A nanobody against a bacterial DJ-1/PfpI/YhbO family protein

The target was a bacterial protein of the DJ-1/PfpI/YhbO family of deglycases and proteases, and the sequence used may be a single domain of it.

Target sequence: EKDLFVNTDARMQGLRAEDYDLLLVPGGTVNADTLRQDSEARRLVREFSDAGKTVAAICHGPWLLIDAGVARGKTLTSYSSVRIDLTNAGADWVDTRVKVCPANGWTLITSRNPGDLQAFNEAIGEALQAAT

The binder was a nanobody of 124 residues.

Starting design: QVQLQESGGGLVQAGGSLRLSCAASGRASSLDIMGWFRQAPGKEREFVAAVILDIDLTYYADSVKGRFTISRDNAKNTVFLQMNSLKPEDTAVYYCAGRSGLALSPRSEKGYYWGKGTQVTVSS

Computed backbone of the complex, before any changes:
Amino acid sequence: EKDLFVNTDARMQGLRAEDYDLLLVPGGTVNADTLRQDSEARRLVREFSDAGKTVAAICHGPWLLIDAGVARGKTLTSYSSVRIDLTNAGADWVDTRVKVCPANGWTLITSRNPGDLQAFNEAIGEALQAAT
Amino acid sequence: QVQLQESGGGLVQAGGSLRLSCAASGRASSLDIMGWFRQAPGKEREFVAAVILDIDLTYYADSVKGRFTISRDNAKNTVFLQMNSLKPEDTAVYYCAGRSGLALSPRSEKGYYWGKGTQVTVSS
């Protein structure tokens, strides 16, 4: 249904990084493929990274980082099939439950799949507490 | 539109427990975060607890951590607040809140839909 609505971008329109502490980029192959093509999603990721704020992405979610042009120079993980895409985009891919990368002046939290959610959630929780 | 309905408030002795429920209806599947805020007389409304539904991450205000637990049912349209070891300073109107979006700010009230609130009174 997301793909059928003209206003899928409306949930992202007007969002400003200054109003938030962390951007969550969820997984799901179809969802992540849609997000990477969405100009508002790409703009929002860039705005968070430019502001030095935290982005958390899981599973296929890191595709959005590639299309937003912010993956280069980061150390990260993802769903296994996304590894080569991230490597080609200039990221250093690692096989770990969670990776917290502070490179380039903004924090990226990544995990591979739902089996990693405990570690993913712990890292996000720490980032949200630090932002308060 | 999303509609939020709280229940479970009431009067309880200090040290006691109470469980609040919040049922979401309407376009509830559009919600990404559900949680609880509270407002005591003469005070500003304050954050209590929230859950990020997609990843089941819970987080709490420092004043309630260890005493309150937020949870939800399998349908994900209802959240609960289990309040243990209640103190008189927990006396407030408790509001269920929900919002959508990929961006997180646990203490901000921006963008939330609100329930009508339920009174919790903790007597000494």

The site centred on a target strand running from Asp21 to Leu24. Beside it lay Asp19 and Tyr20, a loop bearing Pro26, a short helical stretch with Arg11 and Met12, and a helix presenting Leu117, Phe120, Asn121, Ile124, Gly125 and Leu128. Numbering is sequential along each chain and follows no antibody scheme.

In the starting design, the binder's CDR3 ran along the strand, with Leu102 and Leu104 making backbone hydrogen bonds to it, while Ile55 and Leu57 of CDR2 rested against the long helix. Every structure and outcome here was computed by a predictive model, and none was measured. Each trial altered the current lead, initially the starting design, and was compared with it. Substitutions always refer to the binder.

Trial 1. Leu57Thr/Arg99Ile/Leu104Phe was, by the model's reckoning, a far weaker binder than the current lead. Leu57 had rested against the target's Asn121 and Ile124, and Arg99 had grazed its Tyr20. Leu104 had hydrogen-bonded through its backbone to target Asp21 and Leu22, with its side chain against Leu22 and Leu128. The variant could not be placed reliably, leaving no new contacts to read, and no single substitution could be blamed.

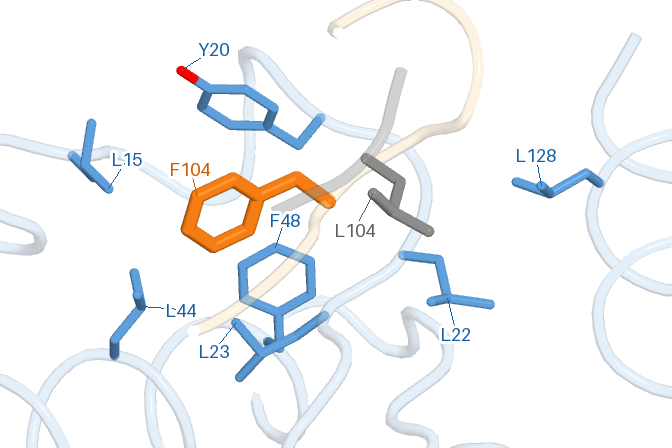
Leu104Phe near target Tyr20, Leu22 and Leu128, with the old side chain in gray, the new one in orange and the target's residues in blue. The close-ups each come from a single predicted structure, whose polar contacts are dashed; only those that persist from model to model count as bonds in the text.

Trial 2. Leu57Val made the nanobody bind far worse in the prediction, and no dependable complex emerged. Valine is hydrophobic like leucine, but it is shorter and branches right next to the backbone. It may have been unable to reach Asn121 and Ile124 on the target's helix, which would mean that hydrophobicity alone was not enough here.

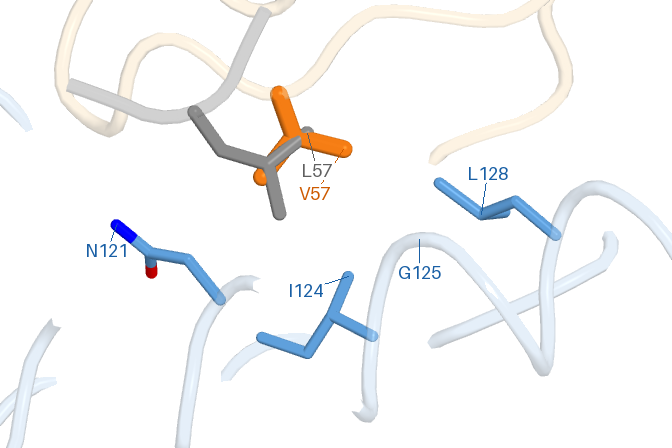
Leu57Val beside target Asn121, Ile124, Gly125 and Leu128.

Trial 3. Leu57Pro was probably a much poorer binder, as the model saw it, and again had no trustworthy position on the target. Proline's ring folds back onto the backbone, removing the amide hydrogen and restricting the chain's shape. It probably could not replace leucine against target Asn121 and Ile124, and it may also have distorted CDR2.

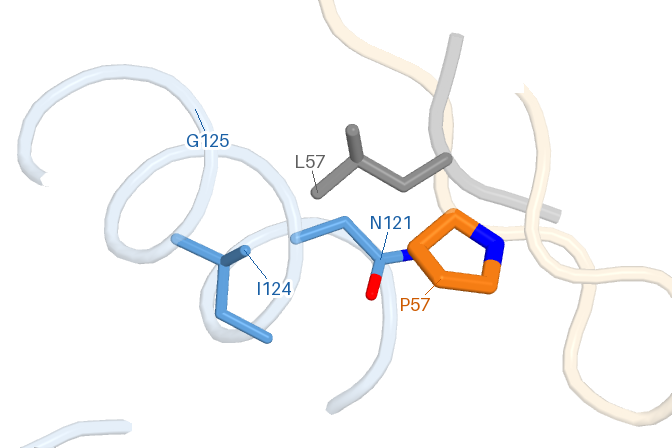
Leu57Pro beside target Asn121, Ile124 and Gly125.

Trial 4. For Leu104Ile, the computed verdict was improved binding, and this variant became the current lead. Isoleucine kept the backbone hydrogen bonds to target Asp21 and Leu22 and still leaned on Leu128, although its side chain no longer pressed against Leu22. The contacts therefore did not explain the gain. Isoleucine generally favors an extended backbone, which may have helped CDR3 lie along the strand.

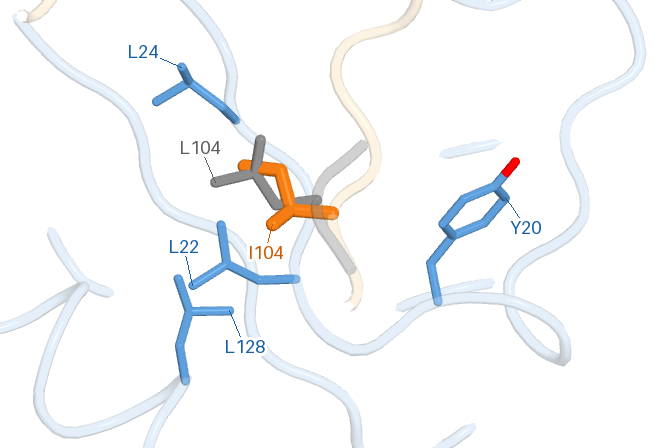
Leu104Ile among target Tyr20, Leu22, Leu24 and Leu128.

Trial 5. Asp32Asn/Asp54Asn/Leu102Ile was predicted to be far weaker than the current lead. Asp32, in CDR1, had formed a salt bridge with target Arg11, whereas neutral asparagine held no lasting contact. Position 54 in CDR2, previously free of the target, now brushed its Leu4, Leu24 and Pro26. Ile102 kept the backbone hydrogen bond to target Leu24 and the contacts with Met12 and Pro26, but traded packing against Arg11 and Leu24 for Leu23. The binder also moved, bringing Ile104 against target Leu24. Lost charge, altered branching or both could have been responsible.

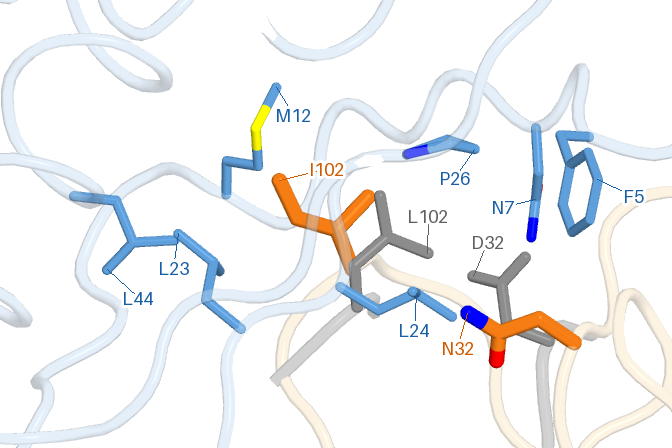
Leu102Ile and Asp32Asn with target Phe5, Met12, Leu23, Leu24 and Pro26.

Trial 6. Leu57Ser/Ser105Tyr/Lys110Tyr left the nanobody binding much worse in the model, with no credible docking. It removed the leucine that lay against target Asn121 and Ile124, the serine that touched Tyr20 and hydrogen-bonded to Asp21, and the lysine that formed a salt bridge with Asp19. Their effects could not be separated, although the earlier trials suggested that shortening position 57 might have been enough.

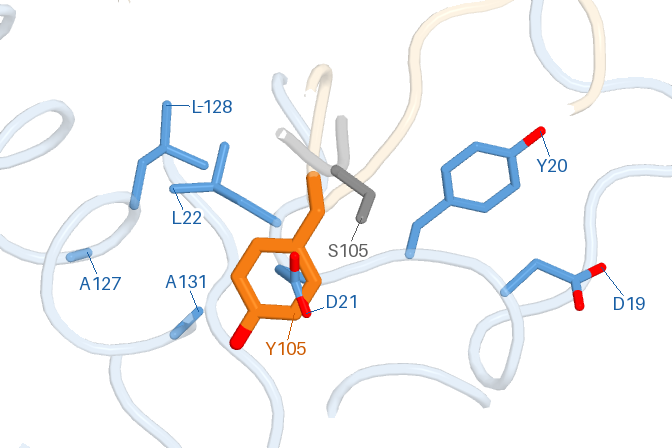
Ser105Tyr laid onto the earlier design's pose, near target Asp19, Tyr20 and Asp21.

Trial 7. Ile104Val was expected to be a far poorer binder, and the model could not settle on a complex. Isoleucine had bonded through its backbone to target Asp21 and Leu22 while its side chain met Leu128. Valine has the same branching and a similar liking for strands, but is one carbon shorter. Backbone preference alone thus seemed insufficient, and the position probably needed enough hydrophobic bulk to reach the helix.

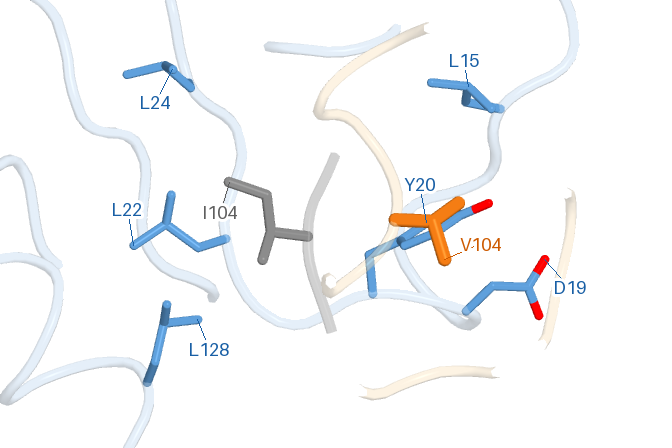
Ile104Val laid onto the earlier design's pose, among target Tyr20, Leu22, Leu24 and Leu128.

Trial 8. With Ser105Thr, predicted binding held about steady, and the current lead was retained. Threonine, which also carries a hydroxyl, preserved the hydrogen bond to target Asp21 and the contact with Tyr20. Its extra methyl group was apparently tolerated without adding anything, and the neighboring binder residue Pro106 lost its contact with target Leu128.

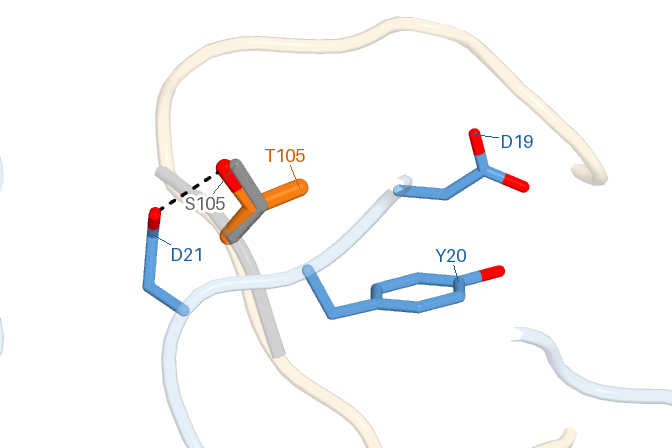
Ser105Thr beside target Asp19, Tyr20 and Asp21.

Trial 9. Ser105Ile was, in the model's estimate, much weaker than the current lead and could not be docked with any certainty. Isoleucine branches as threonine does, but is larger and has no hydroxyl to offer target Asp21. Taken with the previous trial, this suggested that the spot beside Tyr20 and Asp21 suited a small hydrogen-bonding side chain.

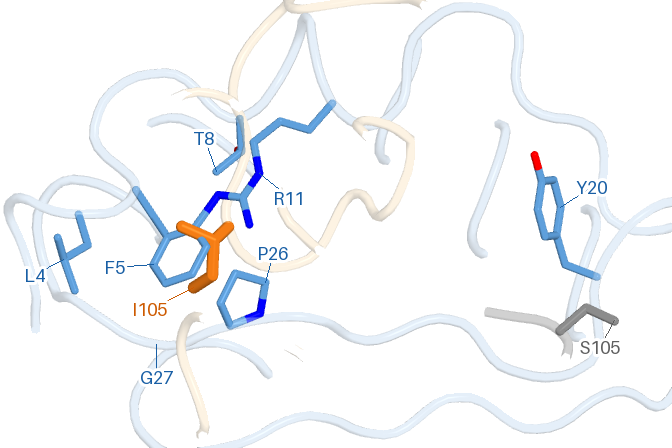
Ser105Ile laid onto the earlier design's pose, with target Phe5, Arg11, Tyr20 and Pro26.

Trial 10. Leu57Arg made predicted binding far worse, again without a reliable complex. Arginine has ample length, but it brings a flexible, charged side chain to the uncharged patch formed by target Asn121 and Ile124. Since valine and proline had also fared badly, the patch seemed to need leucine's combination of reach, shape and nonpolar character.

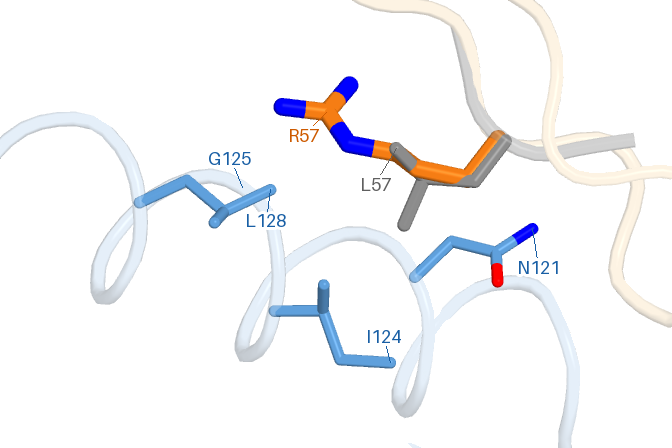
Leu57Arg beside target Asn121, Ile124, Gly125 and Leu128.

Trial 11. Asp32Tyr was probably a far worse binder, according to the prediction. The salt bridge to target Arg11 disappeared, and the tyrosine only skimmed Pro26. The nanobody sat differently: its Arg107 gained contact with target Thr132, but Ile55 came away from Leu24 and Leu117, and Leu57 from Asn121. The damage may have come from this loosening of CDR2 as much as from the missing charge.

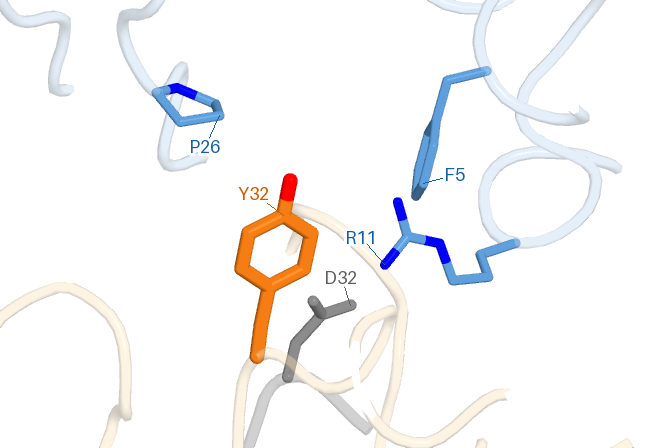
Asp32Tyr near target Phe5, Arg11 and Pro26.

Trial 12. For Asp32Gln/Ile104Trp/Arg107Lys, the modelled verdict was better binding, and all three substitutions were carried into the new current lead. Gln32 gave up the salt bridge and only brushed target Arg11, so that bridge was dispensable in this combination. Trp104 kept the backbone hydrogen bonds to target Asp21 and Leu22 and the contact with Leu128. In CDR3, Lys107 lost even the faint touch that arginine had made on target Thr132. Elsewhere, the binder's Arg99 settled against target Tyr20 and its Ser105 against Asp21. The large indole may have filled the space between strand and helix well, but no variant isolated its contribution.

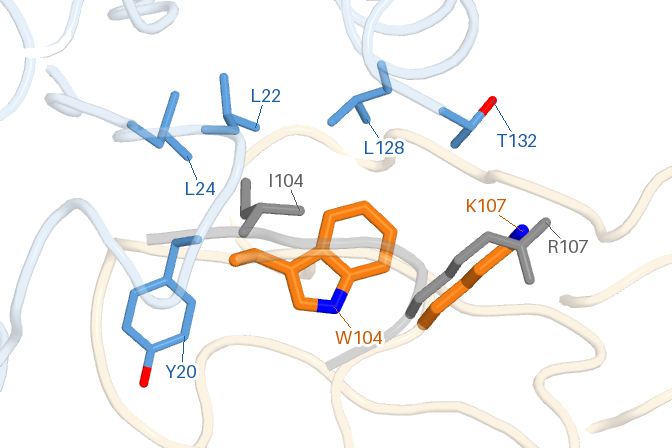
Ile104Trp and Arg107Lys with target Tyr20, Leu22, Leu24, Leu128 and Thr132.

Trial 13. Tyr59Val was computed to bind far more weakly than the current lead. This CDR2 tyrosine had lain against target Gly125 and Leu128, whereas valine scarcely reached Leu128, and the binder's Pro106 also lost hold of that leucine. Glycine leaves an open patch on a helix that a flat ring can cover, and valine was probably too small for the job.

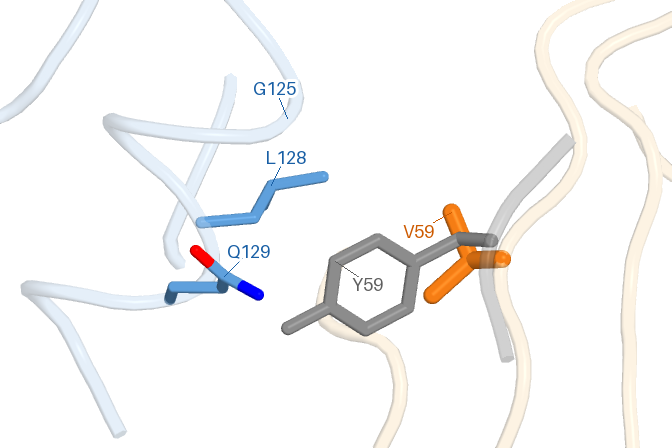
Tyr59Val beside target Gly125, Leu128 and Gln129.

Trial 14. Ile52Pro made the nanobody a much worse binder in the model, which found no convincing placement for it. Ile52 had made only glancing contact with target Leu22 and Leu24, so lost contacts hardly explained the result. Proline may instead have disturbed the backbone at the start of CDR2, which positions the binder's Ile55 and Leu57.

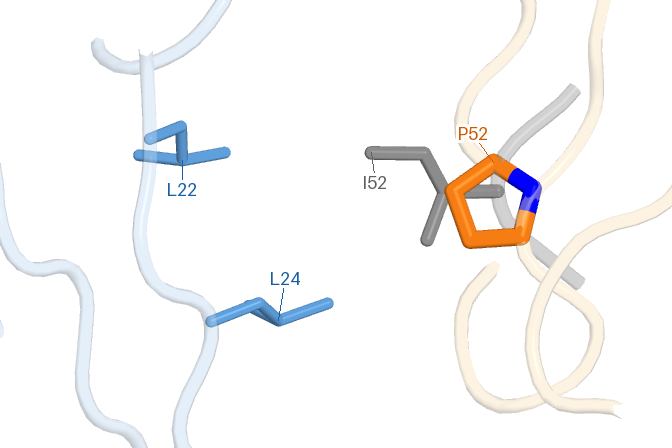
Ile52Pro near target Leu22 and Leu24.

Trial 15. Ile52Val was predicted to be a poorer binder, though less severely so than the proline variant, and the current lead stayed. Valine actually made firmer contact with target Leu24 than isoleucine had. However, the binder's Ile55 lost Leu24, its Arg99 lost Tyr20 and its Leu102 lost Met12. As with proline, this suggested that position 52 mattered mainly for supporting the residues around it.

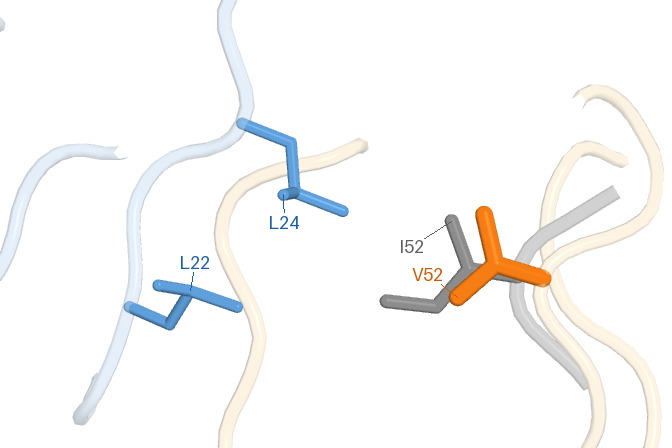
Ile52Val near target Leu22 and Leu24.

The best design overall came from trial 12 and differed from the start by Asp32Gln/Leu104Trp/Arg107Lys. It was predicted to bind far better than the starting design, with a confidently modelled interface.

Final design: QVQLQESGGGLVQAGGSLRLSCAASGRASSLQIMGWFRQAPGKEREFVAAVILDIDLTYYADSVKGRFTISRDNAKNTVFLQMNSLKPEDTAVYYCAGRSGLAWSPKSEKGYYWGKGTQVTVSS

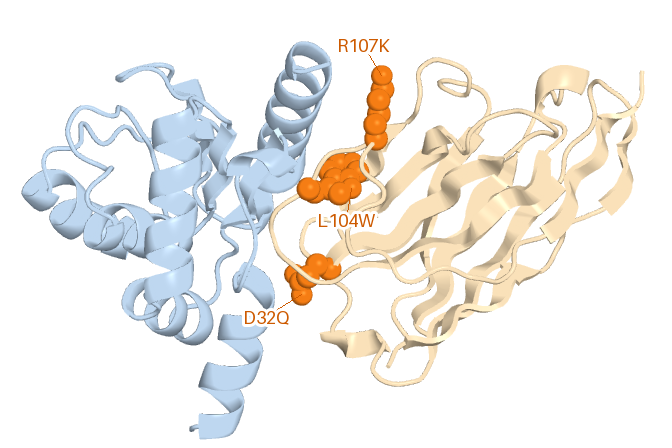
The whole final complex, with the target in pale blue, the binder in pale orange and the side chains that differ from the start as orange spheres.

The predictions favored a CDR3 paired with the target's strand, with the backbone of binder Leu102 hydrogen-bonded to Arg11 and Leu24, and that of position 104 to Asp21 and Leu22. They favored a sizeable hydrophobic side chain at 104 facing target Leu128, isoleucine or the final design's tryptophan, and a small hydroxyl-bearing one at 105 for Asp21. In CDR2 they favored leucine at 57 against target Asn121 and Ile124, tyrosine at 59 over Gly125 and Leu128, and isoleucine at 52 as support.

Other binder residues completed the modelled interface without being tested singly. Ile55 met target Leu24, Leu117 and Phe120, Ala103 met Tyr20 and Phe48, and Pro106 met Leu128. Arg99 hydrogen-bonded to target Tyr20, and Lys110 formed a salt bridge with Asp19.

The predictions disfavored shortening the side chains at 52, 57 and 59, as well as valine at 104, proline at 52 or 57, arginine at 57, isoleucine at 105 and tyrosine at 32. Overall, they favored backbone pairing along the strand, polar partners for Asp19 and Asp21, and hydrophobic side chains large enough to reach the helix.